Mutations in a minibinder against a Weeksella GIN domain protein

The target is a putative auto-transporter adhesin head GIN domain-containing protein from Weeksella; the sequence may cover only one domain.

Target sequence: MIRTFATSLILLAGSNLVLGQKTIELNDFQALKVYDKIPVELIHSDTPKVEINGSLAEKVVIEQDYNELKIKLSGIDLLQGDNTQIVLYYTTLNDIQASQGSRIESEDVLGGESLKLTSNEGSTIKLKIDTNSLSAKLNSGGNMILSGQVKKQDVIVNTGAQFESKNLVSSFTNVTCNAGGHAWVHAKDKVDAKVRAGGVIRVYGNPSHKKQKKIAGGSIQFN

Starting 65-residue minibinder: GKALKVTVNLKEKGYLPIVFLVPVGNANDEEIEEVRKALIEIFKEQGLEIVSLTLEKVEVPDSFQ

In silico complex, binder last:
Amino acid sequence: MIRTFATSLILLAGSNLVLGQKTIELNDFQALKVYDKIPVELIHSDTPKVEINGSLAEKVVIEQDYNELKIKLSGIDLLQGDNTQIVLYYTTLNDIQASQGSRIESEDVLGGESLKLTSNEGSTIKLKIDTNSLSAKLNSGGNMILSGQVKKQDVIVNTGAQFESKNLVSSFTNVTCNAGGHAWVHAKDKVDAKVRAGGVIRVYGNPSHKKQKKIAGGSIQFN
Amino acid sequence: GKALKVTVNLKEKGYLPIVFLVPVGNANDEEIEEVRKALIEIFKEQGLEIVSLTLEKVEVPDSFQ
Repeated sequence: MIRTFATSLILLAGSNLVLGQKTIELNDFQALKVYDKIPVELIHSDTPKVEINGSLAEKVVIEQDYNELKIKLSGIDLLQGDNTQIVLYYTTLNDIQASQGSRIESEDVLGGESLKLTSNEGSTIKLKIDTNSLSAKLNSGGNMILSGQVKKQDVIVNTGAQFESKNLVSSFTNVTCNAGGHAWVHAKDKVDAKVRAGGVIRVYGNPSHKKQKKIAGGSIQFN
Repeated sequence: GKALKVTVNLKEKGYLPIVFLVPVGNANDEEIEEVRKALIEIFKEQGLEIVSLTLEKVEVPDSFQ
């Protein structure tokens, strides 16, 4: 009989430090937003919940509205989220946003029909994916490190952000780097690459169809 | 090589100045104006209002690029 995981939730009262841990069962969600330098590890599960650890665990605010989950800090403790440790158990995710220096990563392979990823303000998303369609947007020094495979990806890298995804194999890539944005992409069949104001795009996979455009400086390199 | 050091302040509350480098060929006035215009358009497309935008010529090591 499988009683292990229900009893594991109950053990949180007994086996963990009194300070700095709590577990919250969640309603279903498909969209995630993380703020305030908070690091989050994603783990796939049939039952959505969040485990919150660290010295500021009691200051972590979990907000659910419709299908969206927000993880942030309360009030005056902003920008101290790296003193927390969060494990988020999800069932299905198709929209993930990291902002304000937060970090979202997983050992899982995130699948599904489509995935939207957004990284803002020095945050980082590091994921393995296997999906049909990826939409990735990076702003204000955001970072993404992606691996796996995707049929089609649309990537916009703004303002000094970095899309480090040469190990994410795509069939078709549409990529734009603006304002010093950097992108490493892999495309097997087709790439459409644009740079504006000093962006850098490196294209791996030797695609047979290549389109490129440069405006106001920048570099597009094929490896 | 030559680059433009870009420092931008945006109206959004709580933001620090954003600083990044744009590699350029000669860093001549025409190149600088092209970069400036592109940056203004890029931030406008993002719905961001520029408070200040400074472009400064700098020399960077080739390994940076």

The site combines small loop residues of the target, including Thr159, Ala179, Gly180, Ala197, Gly198 and Ala216, with strand residues such as His182, Arg196 and Val200. All structures and binding outcomes here are computed predictions, not measurements. Each mutant is made from the best design so far, called the parent sequence.

1. Y15H changes a binder loop tyrosine that has no consistent target contact. The mutation leaves predicted binding about as it is. His15 finds no partner either, which probably explains the indifference, and Tyr15 stays.

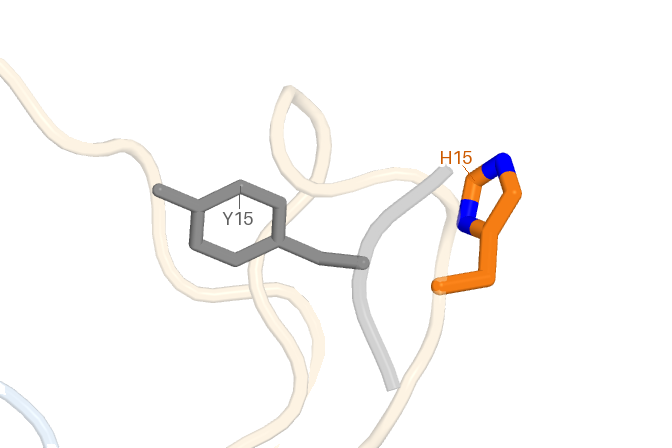
Y15H, with the old side chain in gray overlaid on the new pose and the new one in orange; target residues, blue in close-ups, are too distant to appear. Only one of the repeated predictions is pictured each time, with dashes for its possible hydrogen bonds; the discussion ignores those that don't recur across predictions.

2. F20M replaces a ring in binder strand 2 that rests against target Thr159, Ala179 and Gly180. Against the parent sequence, predicted binding is weaker. The mutant has no reliable placement, suggesting that flexible methionine substitutes poorly for a flat, rigid ring. Phe20 stays.

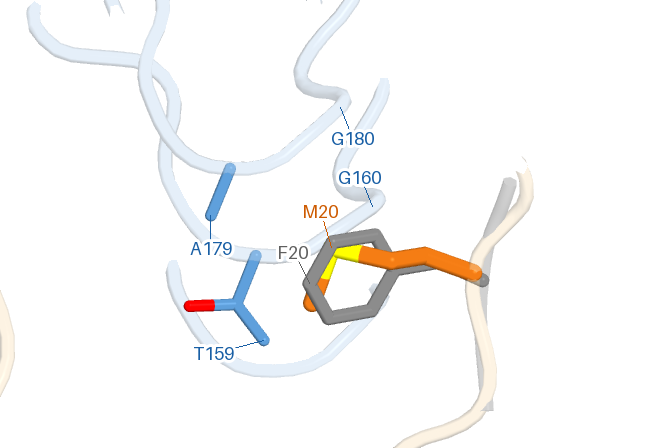
F20M overlaid on the earlier pose, with target Thr159, Gly160, Ala179 and Gly180.

3. P23V replaces a proline in binder strand 2 that touches target Gly198. The prediction is enhanced binding. Val23 lies against target Val200, although binder Ile18 and Gln46 lose their packing. Valine suits a strand and, unlike proline, has a backbone NH to donate, which may help it pair with the target. P23V is carried forward.

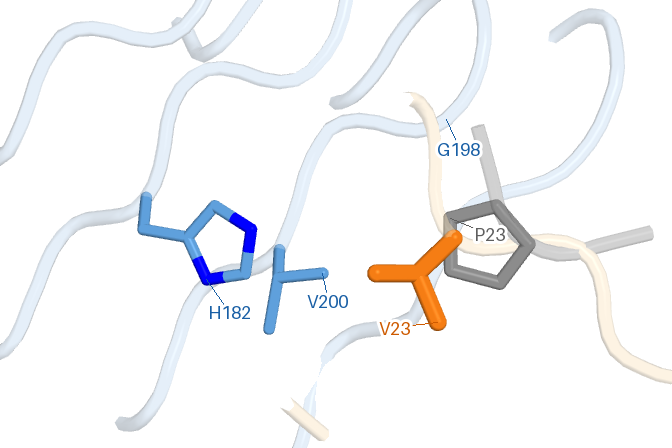
P23V with target His182, Gly198 and Val200.

4. A38K+L39V alters binder helix 1, where Ala38 touches target Ala197 and Leu39 covers Ala179 and Ala197. The pair greatly weakens predicted binding and is dropped. No dependable complex emerges. Lysine may crowd the interface or valine may leave a gap, but their effects cannot be separated.

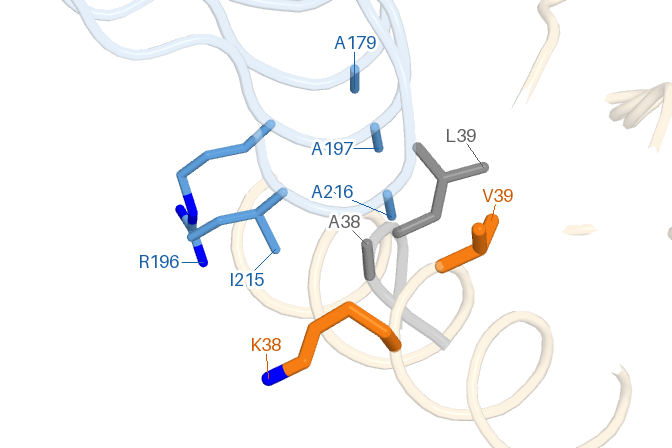
A38K+L39V with target Ala179, Arg196, Ala197, Ile215 and Ala216.

5. E45A replaces the glutamate in binder helix 1 that forms a salt bridge with target Arg196. Relative to the parent sequence, modelled binding is weaker. Ala45 makes no lasting contact, so the lost charge pair is the likely cause. Glu45 stays.

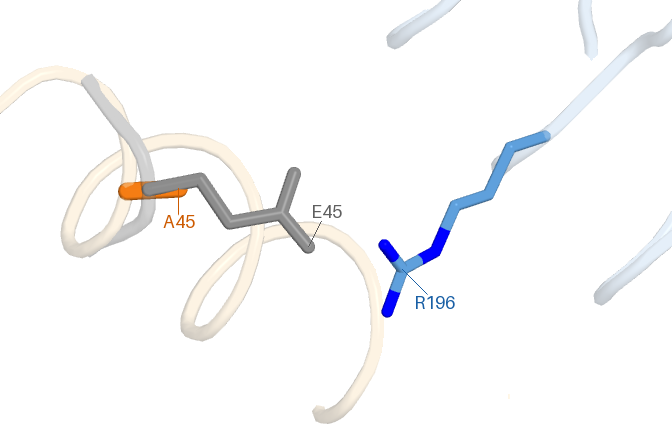
E45A with target Arg196.

6. I18L+V51I changes Ile18 in binder strand 2, which grazes target Thr159, and Val51 in strand 3, which has no regular target contact. The prediction is improved binding. Leu18 brushes target Ser140 and Thr159, while Ile51 still has no partner. These faint contacts do not explain the gain or show which mutation supplies it. Both are carried forward.

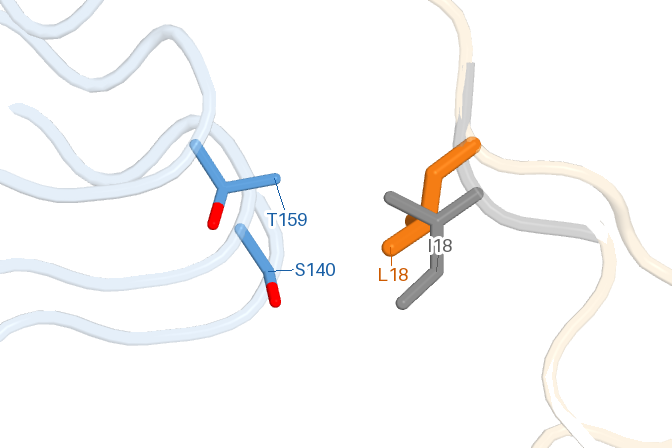
I18L with target Ser140 and Thr159.

7. L39F enlarges the binder helix residue covering target Ala179 and Ala197. It sharply weakens predicted binding. Phe39 meets target Thr159 and Ala179 in a shifted pose. The helix gains contacts, but binder Val23 loses its backbone hydrogen bond to target Gly198 and its packing with Val200. The ring is probably too bulky for the original fit, and Leu39 stays.

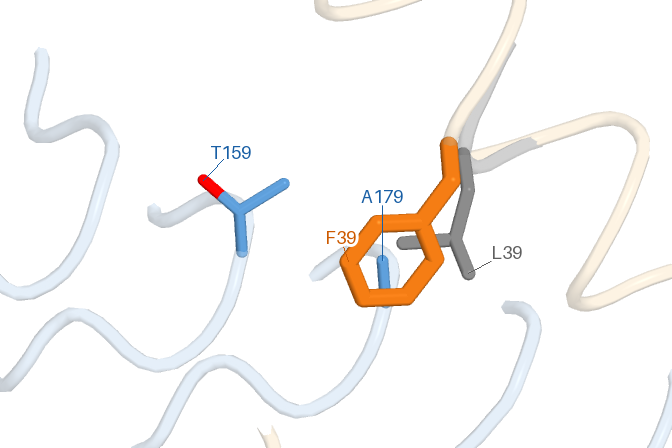
L39F, with the old binder overlaid on the new pose, beside target Thr159 and Ala179.

8. V35D+F64L changes binder helix residue Val35, which touches target Ala216, and binder loop residue Phe64, which leans on target His182 and makes a backbone hydrogen bond to it. Compared with the parent sequence, predicted binding is far weaker. The mutant cannot be placed with confidence and is discarded. Burying a charge, losing the ring or both could be responsible.

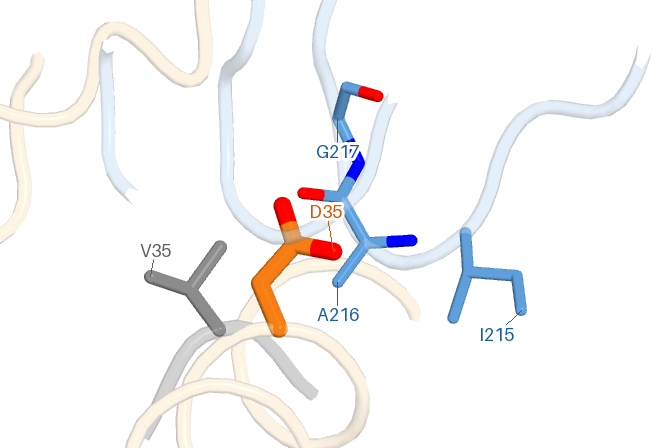
V35D overlaid on the earlier pose, with target Ile215, Ala216 and Gly217.

9. F20M+L21H alters binder strand 2, where Phe20 covers target Thr159 and Ala179 and Leu21 skims Gly180. The prediction is greatly reduced binding. Both new residues keep those contacts, but packing is lost between binder Val22 and target Ala179, and between binder Phe64 and target His182. F20M probably contributes, given its earlier result, though His21 may add to the cost. Neither is kept.

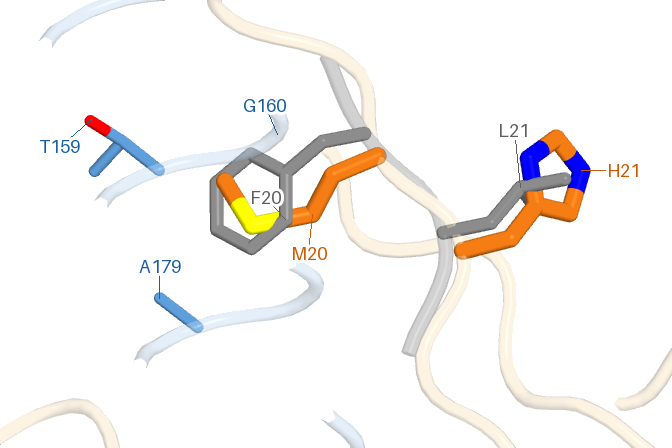
F20M+L21H with target Thr159, Gly160 and Ala179.

10. E45N puts a neutral amide in place of the binder glutamate paired with target Arg196. It weakens computed binding severely. Asn45 has no stable contact, and new contacts from binder Phe20, Phe43 and Gln65 do not compensate. Together with E45A, this suggests that polarity cannot replace glutamate's charge and reach. Glu45 stays.

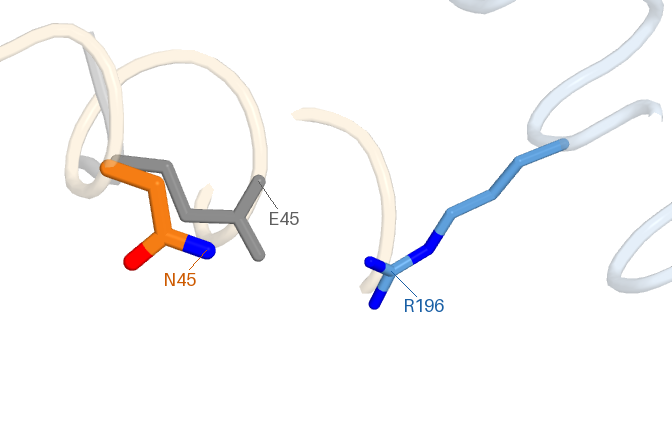
E45N with target Arg196.

11. E41Q neutralizes another binder helix glutamate, one that lightly touches target Arg196. Against the parent sequence, predicted binding is roughly equivalent. Gln41 keeps the light touch, and binder Phe43 gains contact with target Thr159. This charge appears dispensable, but the parent sequence is retained.

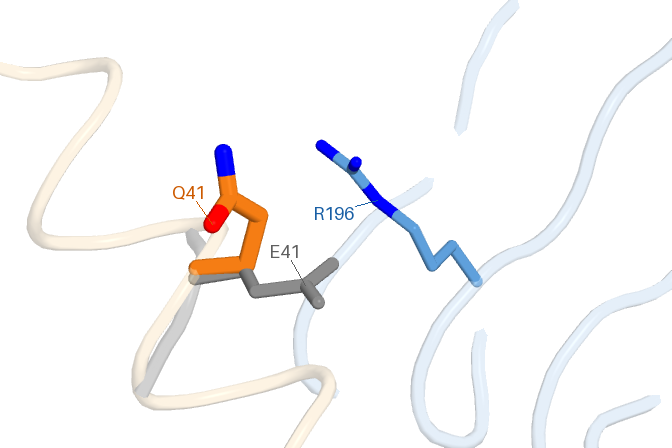
E41Q with target Arg196.

12. F20H changes the binder ring lying over target Thr159 and Ala179. The prediction is much poorer binding, and no convincing pose is found. Histidine is aromatic but smaller and more polar, which probably suits these methyl-bearing residues badly. Phe20 stays.

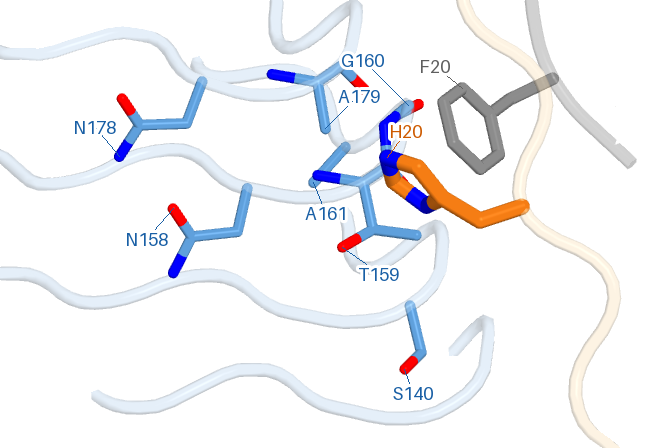
F20H overlaid on the earlier pose, with target residues including Thr159, Gly160 and Ala179.

13. E31W+L39D alters binder helix 1, where Glu31 grazes target Gly217 and Leu39 covers Ala179 and Ala197. The pair greatly weakens predicted binding, gives no reliable complex and is dropped. A carboxylate against two alanines is a plausible cause, although the tryptophan's role is unresolved.

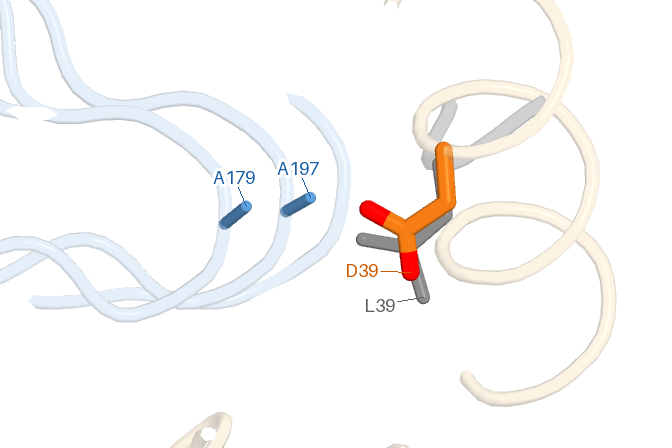
L39D overlaid on the earlier pose, with target Ala179 and Ala197.

14. L21F enlarges a binder strand residue that skims target Gly180. Relative to the parent sequence, modelled binding is about the same. Phe21 makes the same marginal contact, so the extra bulk probably lies outside the interface. Leu21 stays.

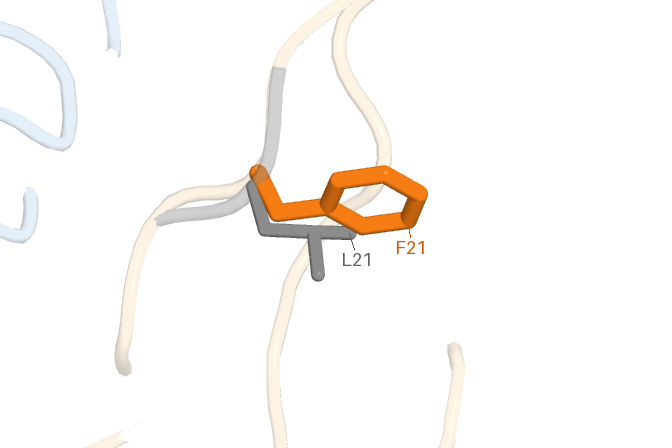
L21F, with no target residue near enough to draw.

15. V35I adds one carbon to the binder helix residue facing target Ala216. The prediction is sharply reduced binding. Ile35 still touches Ala216, but binder Val22 loses packing with target Ala179 and Ala197, and binder Val23 loses its backbone hydrogen bond to target Gly218. The larger side chain may prop the strand away from the target. Val35 stays.

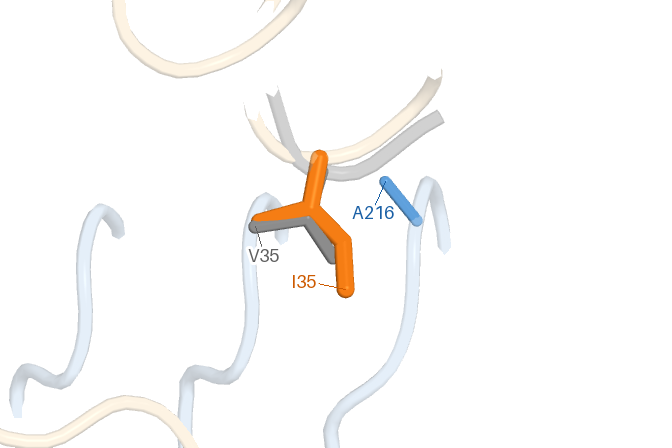
V35I with target Ala216.

16. F20Y adds a hydroxyl to the binder ring over target Thr159 and Ala179. It greatly weakens predicted binding. In a shifted pose, Tyr20 touches target Ala179 and Gly180 and hydrogen-bonds to the Ala197 backbone, while binder Val23 loses its hold on target Gly198 and Val200. Accommodating the hydroxyl seems to cost more than the new bond returns. Phe20 stays.

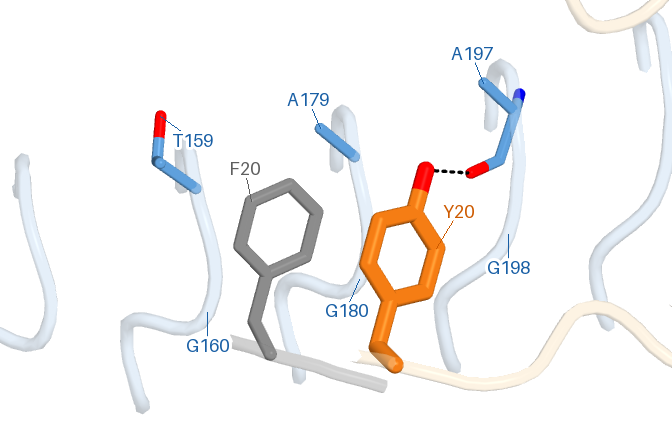
F20Y with target residues including Thr159, Ala179, Gly180 and Ala197.

17. V22A shortens a residue in binder strand 2 that rests on target Ala179, Ala197 and Gly198. Against the parent sequence, predicted binding is stronger. Ala22 only brushes target Gly180, Ala197 and Gly198, but binder Phe20 now reaches target Gly160, and binder Phe43 reaches Thr159. Less bulk may let these rings settle closer. V22A is kept.

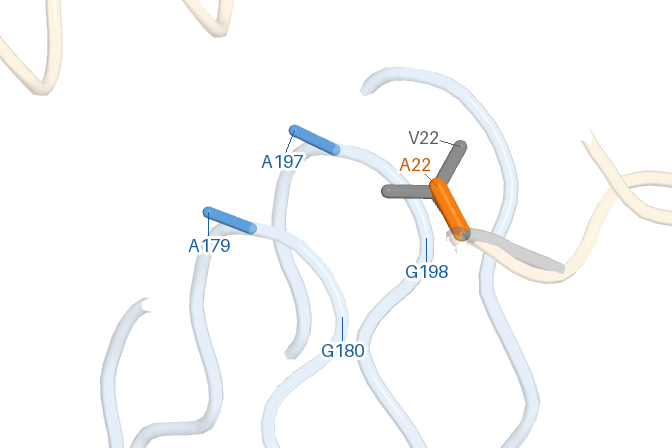
V22A with target Ala179, Gly180, Ala197 and Gly198.

The best design is I18L+V22A+P23V+V51I. It has a confidently modelled interface and is predicted to bind far better than the starting design.

Final sequence: GKALKVTVNLKEKGYLPLVFLAVVGNANDEEIEEVRKALIEIFKEQGLEIISLTLEKVEVPDSFQ

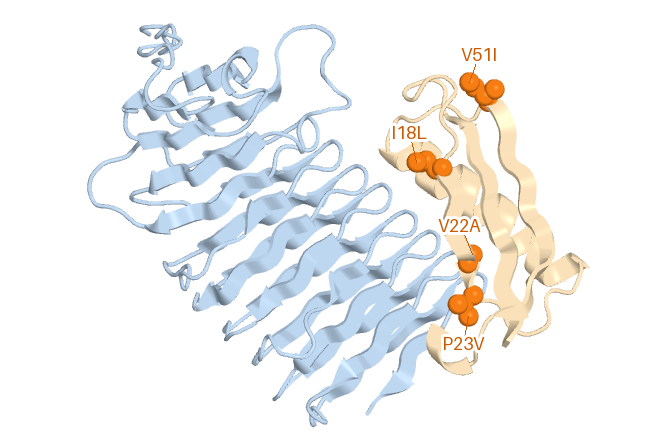
The final complex, with the target pale blue, the binder pale orange and side chains that differ from the start as orange spheres.

The predictions favor a binder that fits closely against the target's alanine- and glycine-rich loops. On binder strand 2, they favor phenylalanine at 20 over target Thr159, Gly160 and Ala179, and a small alanine at 22. They also favor valine at 23, which touches target Val200 and pairs its backbone with Gly198 and Gly218.

On binder helix 1, they favor compact valine at 35 against target Ala216, leucine at 39 against Ala179 and Ala197, and negatively charged glutamate at 45 opposite Arg196. Further contacts, not tested individually, include binder Lys13 with target Glu121, binder Ile42 with target Asn178 and Arg196, and the binder's tail with target His182 and Arg202.

Binder positions 15, 21 and 41 tolerate the single mutations tried. The predictions disfavor flexible or polar replacements at 20, extra bulk at 35 or 39, loss of the charge at 45 and, on evidence from double mutants only, charged residues on the helix's nonpolar face.